Target, a bacterial transcriptional regulator of the Cro/CI family: MSRAKRAEAKADPADVAIGARIRLFRKARGLSQQALAEVCGVTFQQIQKYERGANRVSGSMMGRIAKAVDRKIAELHGEIAGDPDDQSSLAKLLELAKSQDVQDTLLIMGELSPRDQKVVLAVARTLRDAS

Starting antibody Fv, numbered sequentially along each chain: VH: EVQLVQSGAEVKKPGASVKVSCKASGYTFTSYAMYWVRQAPGQGLEWIGEILPKVGYTNFNEKFKSRATLTVDTSTSTAYLELSSLRSEDTAVYYCARPIVESYWGQGTLVTVSS VL: DIQMTQSPSSLSASVGDRVTITCKASQNINDDLAWFQQKPGKAPKGLIYSATTLASGVPSRFSGSGSGTDFTLTISSLQPEDFATYYCQQHYLSPLTFGQGTKVEIK

The two are predicted to dock like this:
């Protein structure tokens, strides 16, 4: 049985959300998955699994990842603070993602087909324009 | 504002070494990775390697691994590329860059290797 | 090593044209693809990261699409300042690699 099939069967939404935040914070620091793996003492493949929520991140590994991406453990769990050094589109996205509903929307969007993604975007635009 | 300011152009003979500096400002230097990239005249871009200033992790394109050294001086927020055993094909503009999200690039350093 | 192949190598276009540049990776790189613009004598400028995310300050006429192995940069209405060479770059696996570039020239 492939890792992808096992991962899909066991993926916990909380683990998927943590994985998505790891990926965002890693990219924000300019780290490759290989670089994060080396700093954290795991394989490249293990980082890939963490980032898509296929493997649960242990408490001790959460600490190592948070340190490597220069973030607090609470931010990996969803209590996201802004990065004062970063005025990028990612920093703006992280500020918006302080809401759990926004985080869940982003994660669900990533699981949708391209067609369904367009539908969700159209609804969001309609609601924005009606306010 | 993020700035990466590199040292000036260098002219070297084959077999020599060169050390290019890249001084960072406008962000927390130790929190971000730094890439080094080069571009030979009229050619595309070639990744040399990366360094994480916080922990000193380095990783290199195999092509350069035996001749390239990446270091940082965190007290001056400066990254360095040293390339040894220079050949004429090392003639290029060398860039430092803060990569991936909102990439920032230095102005480039022309290194010319000629007899 | 992951080879990145851009198409076309060069193109001629007029102001207002829709321009499409493709980039193909030799293996799956997920969405770990960036696009850069470079003008003569200047450092590259980041346009798009994570395949589809527009960098700060980049005009909305630029967009990126694709995942896996096939990626596209689109300029919806070419402007005079867009005549440049464009590079894709994968940041999935070391060594990080660039496409060979696509030169966009004025017709």
């Amino acid at each position: 049985m492939s890792r992808a099939k096992r991962a899909e069967a066991k993926a916990d939404p909380a683990d998927v959300a943590i994985g998505a935040r790891i990926r965002l914070f890693r990219k924000a620091r300019g780290l490759s998955q290989q670089a994060l793996a080396e700093v954290c003492g795991v394989t490249f493949q293990q980082i890939q699994k963490y980032e898509r929520g296929a493997n649960r991140v242990s408490g001790s590994m959460m600490g190592r990842i948070a340190k490597a991406v220069d973030r607090k453990i609470a931010e990996l769990h969803g209590e996201i603070a802004g990065d004062p050094d970063d005025q990028s589109s990612l920093a703006k996205l992280l500020e918006l993602a302080k809401s759990q509903d926004v985080q869940d929307t982003l994660l669900i969007m990533g699981e949708l087909s391209p067609r369904d993604q367009k539908v969700v975007l159209a609804v969001a635009r309609t609601l924005r324009d009606a306010s | 504002e993020v700035q990466l300011v590199q040292s000036g152009a260098e002219v070297k003979k084959p077999g020599a070494s060169v050390k290019v500096s890249c001084k960072a400002s406008g962000y927390t230097f130790t929190s971000y990775a730094m890439y080094w990239v080069r571009q030979a005249p009229g050619q595309g871009l070639e990744w040399i390697g990366e360094i994480l200033p916080k922990v000193g992790y380095t990783n290199f394109n195999e092509k350069f691994k035996s001749r390239a050294t990446l270091t940082v001086d965190t007290s001056t927020s400066t990254a360095y590329l040293e390339l040894s055993s220079l050949r004429s094909e090392d003639t290029a503009v060398y860039y430092c860059a803060r990569p991936i999200v909102e990439s920032y690039w230095g102005q480039g350093t022309l290194v010319t290797v000629s007899s | 090593d992951i080879q990145m192949t851009q198409s076309p190598s060069s193109l001629s276009a007029s102001v207002g044209d829709r321009v499409t540049i493709t980039c193909k990776a030799s293996q799956n790189i997920n969405d770990d693809l960036a696009w850069f613009q470079q003008k003569p004598g200047k450092a590259p400028k980041g346009l798009i990261y994570s395949a589809t995310t527009l960098a700060s300050g980049v005009p909305s006429r630029f967009s990126g699409s694709g995942s896996g192995t096939d990626f596209t940069l689109t300029i919806s209405s070419l402007q005079p300042e867009d005549f440049a060479t464009y590079y894709c770059q994968q940041h999935y696996l070391s060594p990080l690699t660039f496409g060979q570039g696509t030169k966009v020239e004025i017709k």

All structures and outcomes here are computed, so experiments might show something different.

## Design 1

Heavy S31 in CDR-H1 rests against target R29 and hydrogen-bonds to D70, while light S94 in CDR-L3 grazes target Q34. Following heavy S31G and light S94G, how does binding compare with the starting design, the first running best?

Prediction: It binds worse. Light G94 gains a backbone hydrogen bond to target Q34, but heavy G31 has no hydroxyl for D70 and hardly reaches R29. Nearby, heavy T28 and Y32 lose hydrogen bonds to target D85 and R29, respectively. A loosened CDR-H1 may outweigh the gain.

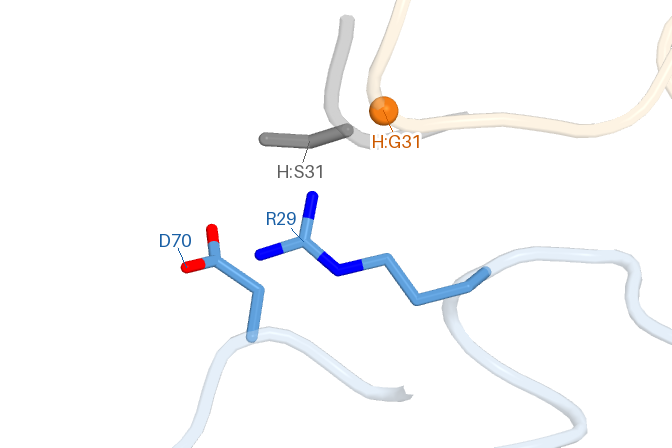
Heavy S31G beside target R29 and D70, with the old side chain gray, the new residue orange and the target blue. In every panel, a dashed line is a polar contact in that particular model; some don't hold up in repeat predictions, and the text doesn't count them.

## Design 2

Heavy Y35 in CDR-H1 skims target G30. Light Y92 in CDR-L3 lies against target F44 and hydrogen-bonds to Q48. How does heavy Y35W with light Y92R fare against the running best?

Prediction: It fares worse, despite some new contacts elsewhere. Heavy W35 still only skims target G30. Light R92 keeps the bond to target Q48 but loses the packing with F44, suggesting that the aromatic ring matters, though tryptophan's bulk could also contribute.

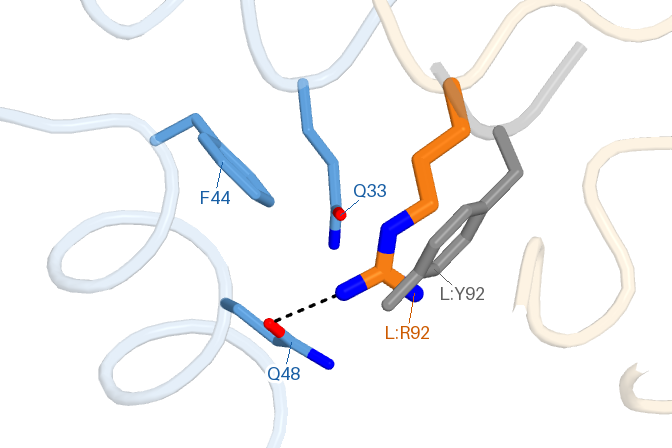
Light Y92R with target Q33, F44 and Q48.

## Design 3

Heavy A33 in CDR-H1 shares a backbone hydrogen bond with target R29 and sits against G30. Heavy E102 in CDR-H3 contacts target S88 and bonds to the S89 backbone. Is heavy A33T/E102D a gain, a loss or a wash?

Prediction: A gain, and both substitutions enter the running best. Heavy T33 keeps alanine's contacts and adds hydrogen bonds to the target backbone at R29 and G30. Heavy V55 now packs against target V39 and K67, and heavy Y57 bonds to E38. This closer fit may offset the losses: heavy D102 merely brushes target Q87, and light D32 gives up salt bridges to target R23 and K27.

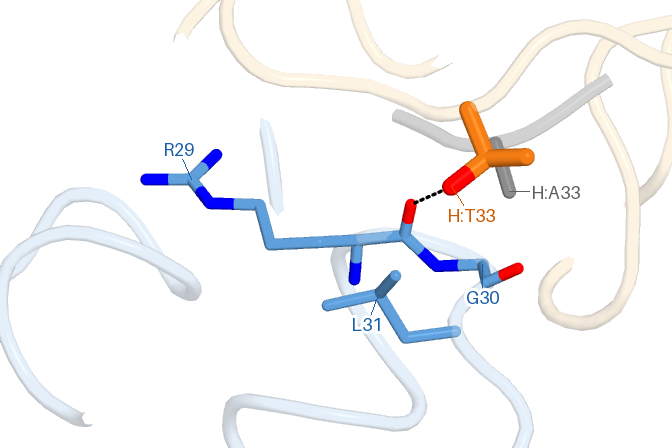
Heavy A33T with target R29, G30 and L31.

## Design 4

Heavy K54 in CDR-H2 lies against target D70 and forms a salt bridge with it. Light S56 in CDR-L2 has no lasting target contact. Is heavy K54R with light S56E likely to strengthen binding?

Prediction: Yes, likely, and both are carried forward. Heavy R54 keeps the same contacts, and light E56 stays clear of the target. Arginine's broad guanidinium group may pair better with the carboxylate, but the contacts alone do not explain the gain.

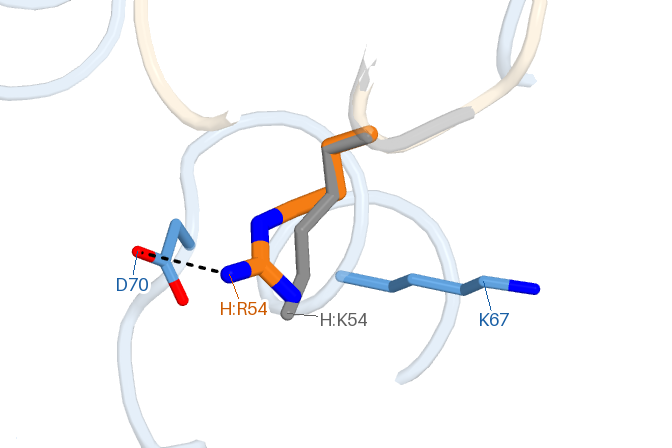
Heavy K54R with target K67 and D70.

## Design 5

Heavy Y32 in CDR-H1 packs against target A28 and R29 and hydrogen-bonds to R29. Light D32 in CDR-L1 now only brushes target Q33. What happens to binding with heavy Y32F and light D32Y?

Prediction: Binding decreases sharply, and the complex cannot be modelled reliably. Phenylalanine lacks tyrosine's hydrogen-bonding hydroxyl, while the light substitution replaces an acid with a bulky ring near basic target residues. Either could be responsible.

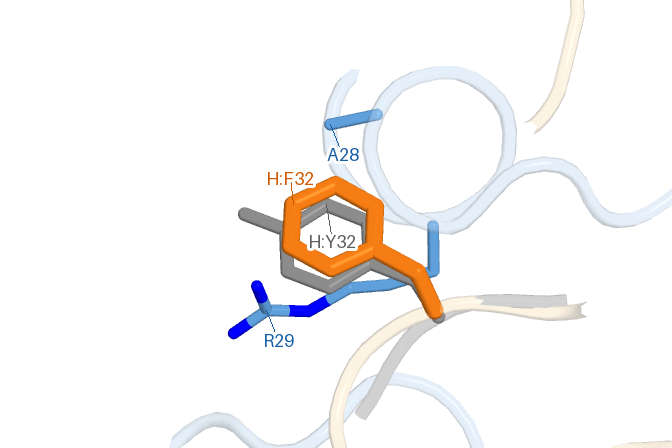
Heavy Y32F overlaid on the earlier pose, with target A28 and R29.

## Design 6

Heavy Y57 in CDR-H2 covers target A35, E38 and V39 and hydrogen-bonds to E38. Light N30 in CDR-L1 grazes target Q48. What would you expect from heavy Y57D with light N30L?

Prediction: Expect much weaker binding, with no dependable binding arrangement. Aspartate probably cannot cover this helical surface as the ring does, and it brings a negative charge near target E38. The leucine's share is unknown.

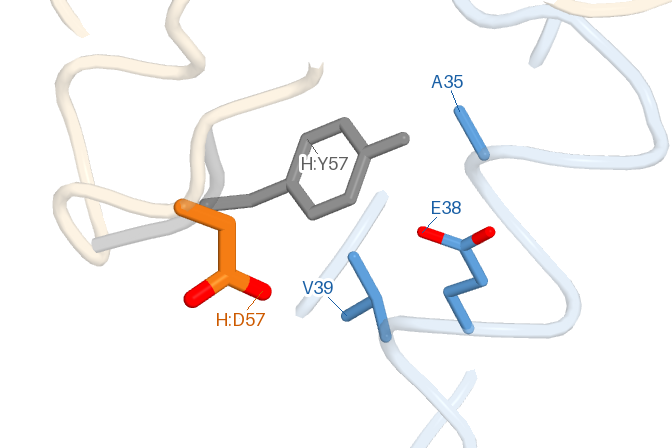
Heavy Y57D overlaid on the earlier pose, with target A35, E38 and V39.

## Design 7

Heavy Y32 holds target A28 and R29, and heavy I100 in CDR-H3 rests on target G30. Following heavy Y32V/I100T, how does binding compare with the running best?

Prediction: It binds far worse. The binder shifts, leaving heavy V32 and T100 with only glancing contacts around target K27 to G30. Heavy V55 and V101 come away from target K67 and K27, respectively, although light D32 regains its salt bridge to target R23. The smaller side chains probably leave this surface underfilled.

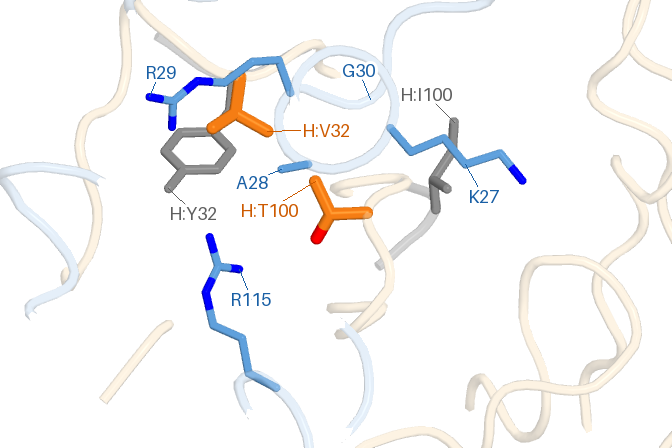
Heavy Y32V/I100T with target K27, A28, R29, G30 and R115, the old binder overlaid on the new pose.

## Design 8

Heavy Y27 in CDR-H1 makes no persistent target contact. Heavy T33 sits against target G30 and hydrogen-bonds to the backbone at R29 and G30. How does heavy Y27F/T33V fare against the running best?

Prediction: It fares better and becomes the running best. Heavy V33 loses threonine's side-chain hydrogen bonds but keeps the backbone bond to target R29 and packs against both G30 and L31. A small branched shape may therefore matter more here than a hydroxyl. Heavy F27 stays off the target, though it could help indirectly.

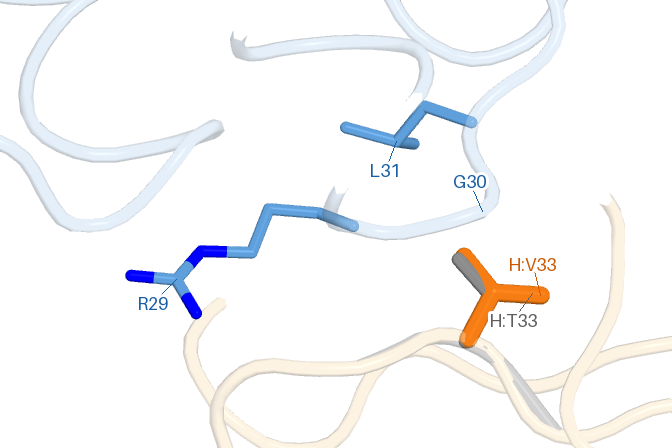
Heavy T33V with target R29, G30 and L31, the old binder overlaid on the new pose.

## Design 9

Heavy V33 bonds to the target R29 backbone and nestles against G30 and L31. Heavy E50 in CDR-H2 just reaches target A35. Is heavy V33F/E50L a gain, a loss or a wash?

Prediction: A large loss, with no trustworthy model of the complex. A site that accepts alanine, threonine and valine may be too tight for phenylalanine. Replacing the charged heavy E50 could also disturb the binder's own structure.

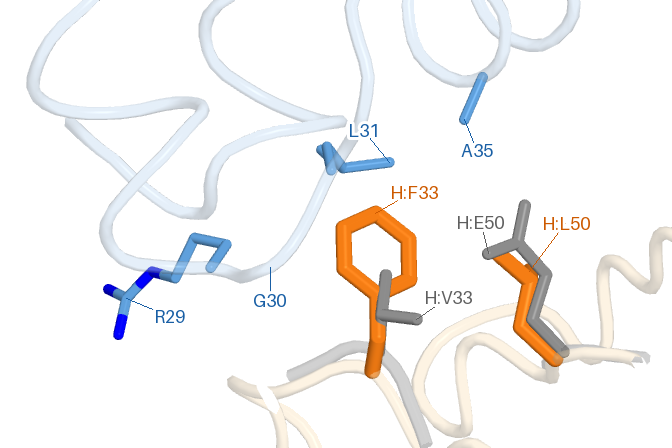
Heavy V33F/E50L overlaid on the earlier pose, with target R29, G30, L31 and A35.

## Design 10

Heavy S31 contacts target R29 and hydrogen-bonds to D70. Heavy R54 forms a salt bridge with that same D70 and bonds to the target K67 backbone. Is heavy S31D/R54D likely to strengthen binding?

Prediction: No, it probably weakens it greatly, and the binder's placement becomes uncertain. Both of target D70's partners turn into acids, so repulsion likely replaces attraction.

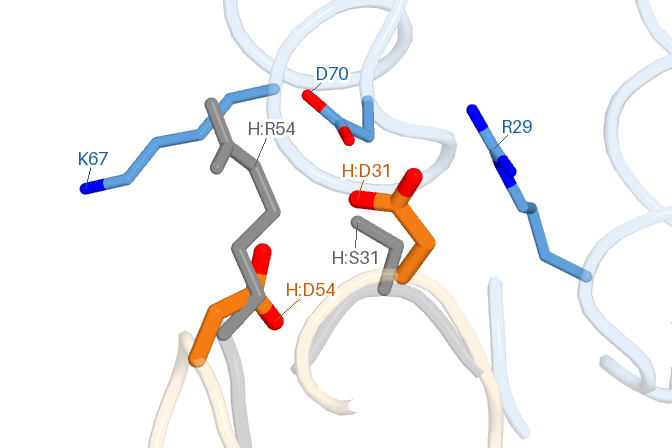
Heavy S31D/R54D overlaid on the earlier pose, with target R29, K67 and D70.

## Design 11

Light D32 brushes target Q33, and light S50 in CDR-L2 hydrogen-bonds to target K27. What happens to binding with light D32T/S50R?

Prediction: Binding decreases steeply, and no convincing complex emerges. The pair removes a negative charge and adds a bulky positive one near target R23, R26 and K27, which probably repel it.

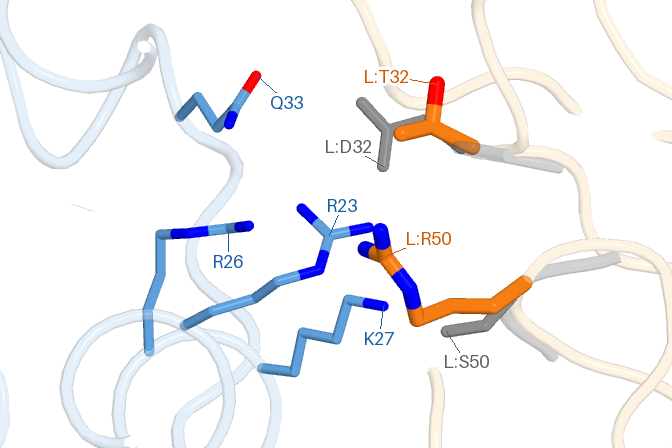
Light D32T/S50R overlaid on the earlier pose, with target R23, R26, K27 and Q33.

## Design 12

Heavy Y32 lies over target A28 and R29, bonding to the latter, while heavy Y35 skims target G30. What would you expect from heavy Y32Q/Y35N?

Prediction: Expect far weaker binding, with the bound arrangement left in doubt. Amides can form hydrogen bonds but offer much less packing surface than rings. Losing both tyrosines may strip away target contact and support for CDR-H1.

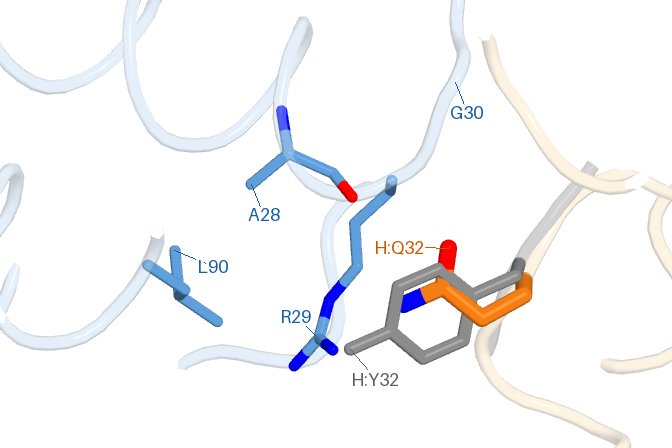
Heavy Y32Q overlaid on the earlier pose, with target A28, R29, G30 and L90.

## Design 13

Heavy Y32 engages target A28 and R29, and light Y92 engages target F44 and Q48. Following heavy Y32E and light Y92V, how does binding compare with the running best?

Prediction: It binds far worse, in a shifted position. Heavy E32 forms a salt bridge with target R29. Light V92 still contacts target F44 and gains a backbone bond to Q34, but loses Q48. Light D32 picks up target R26, K27 and Q33, while heavy S31, V55 and V101 lose packing. The new polar contacts apparently cannot replace the fit that the tyrosines support.

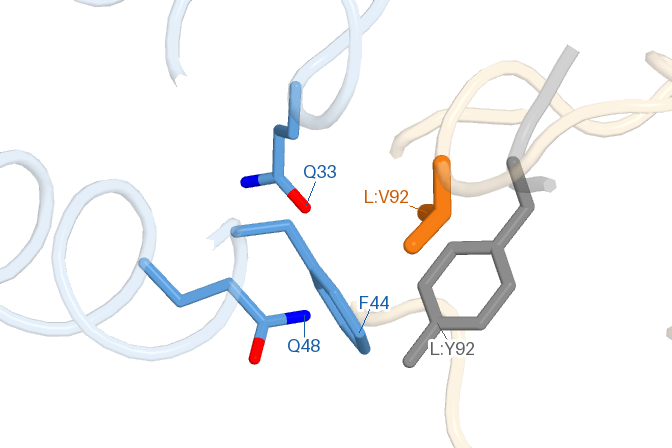
Light Y92V with target Q33, F44 and Q48.

## Design 14

Heavy Y35 grazes target G30, and light S50 hydrogen-bonds to target K27. How does heavy Y35F with light S50G fare against the running best?

Prediction: It fares worse. Heavy F35 has no lasting target contact, and light G50 cannot keep the bond to target K27. Losing the two hydroxyls seems to cost more than a new bond from heavy Y32 to target D83 returns.

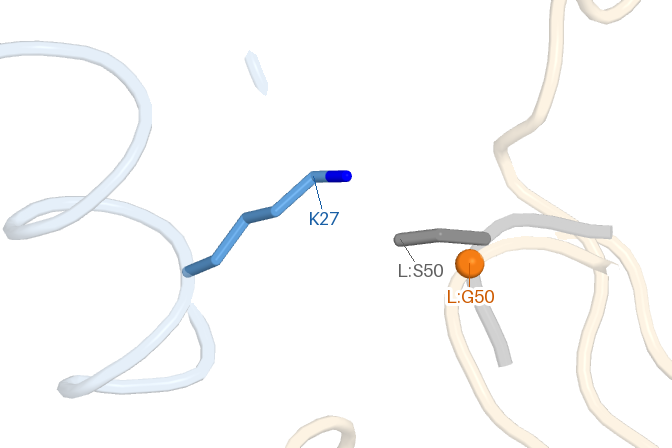
Light S50G with target K27.

## Design 15

Heavy P99 in CDR-H3 rests against target G30, and light S50 bonds to target K27. Is heavy P99L with light S50N a gain, a loss or a wash?

Prediction: A wash, so neither is kept. Light N50 preserves the bond to target K27 and also packs against it. Light D32 gains a salt bridge to that lysine, light H91 meets target S32, and heavy Y35 bonds to the target G30 backbone. However, heavy L99 hardly reaches G30, and heavy V101 leaves target A28. These changes plausibly cancel.

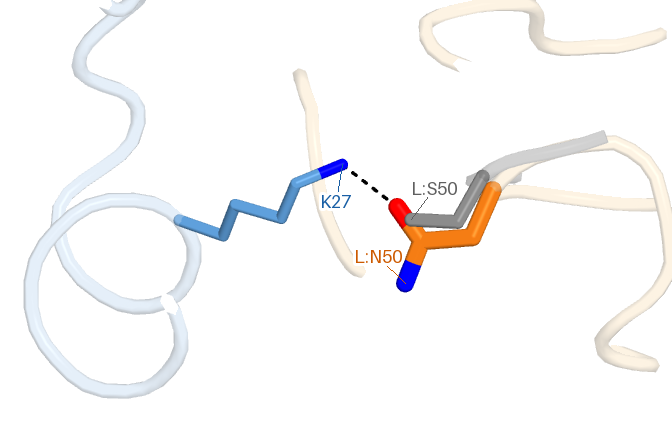
Light S50N with target K27.

## Design 16

Heavy E50 just reaches target A35, while light Y92 packs against target F44 and bonds to Q48. Is heavy E50K with light Y92K likely to strengthen binding?

Prediction: No, it probably weakens it greatly, and the complex is too uncertain to interpret. Lysine likely matches target F44 less well than tyrosine does, and reversing the charge at heavy 50 may add to the damage.

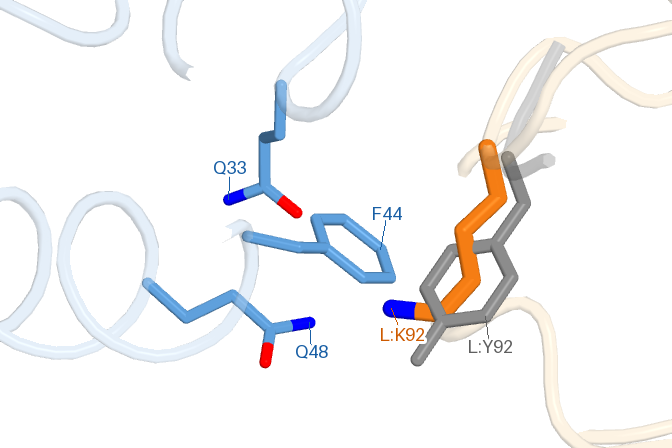
Light Y92K overlaid on the earlier pose, with target Q33, F44 and Q48.

## What the predictions favor

Design 8 is the best overall, with a confidently modelled interface and far better predicted binding than the start. It carries heavy Y27F/A33V/K54R/E102D and light S56E.

Final sequence: VH: EVQLVQSGAEVKKPGASVKVSCKASGFTFTSYVMYWVRQAPGQGLEWIGEILPRVGYTNFNEKFKSRATLTVDTSTSTAYLELSSLRSEDTAVYYCARPIVDSYWGQGTLVTVSS VL: DIQMTQSPSSLSASVGDRVTITCKASQNINDDLAWFQQKPGKAPKGLIYSATTLAEGVPSRFSGSGSGTDFTLTISSLQPEDFATYYCQQHYLSPLTFGQGTKVEIK

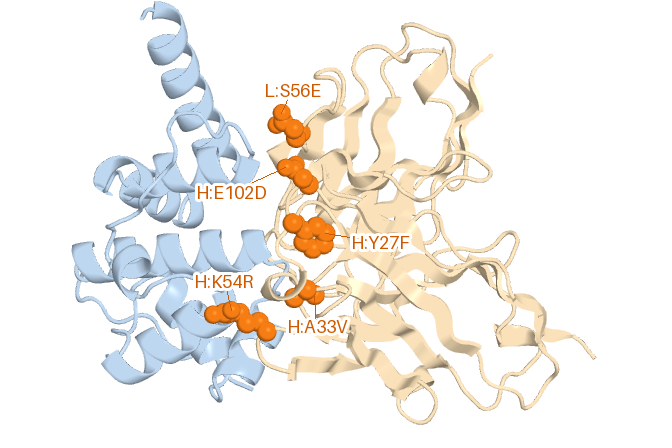
The final complex, with the target pale blue, the binder pale orange and the side chains that differ from the start as orange spheres.

Since substitutions come in pairs, preferences at single positions are inferences. The predictions favor a close fit around target K27 to L31, where a helix ends in a loop. That means tyrosine at heavy 32, a small branched residue at heavy 33 with its backbone bond to target R29 intact, and nonpolar packing from heavy L52, P99, I100 and V101.

Beside this core, target D70 suits a small hydrogen-bond donor at heavy 31 and a positive residue at heavy 54. Heavy V55 and Y57 cover the surface formed by target A35, E38, V39 and K67. Target R23 and K27 suit the acidic light D31, with a neutral polar residue such as serine or asparagine at light 50 bonding to K27. Target F44 and Q48 favor tyrosine at light 92, with light L93 adding packing against F44.

The predictions argue against acids facing target D70 or E38, added positive charge near target K27, and a large ring at heavy 33. They also discourage replacing heavy Y32, heavy Y57 or light Y92. Heavy Y35 and E50 warrant caution too: they make little contact, yet every design that changes either is predicted to bind worse.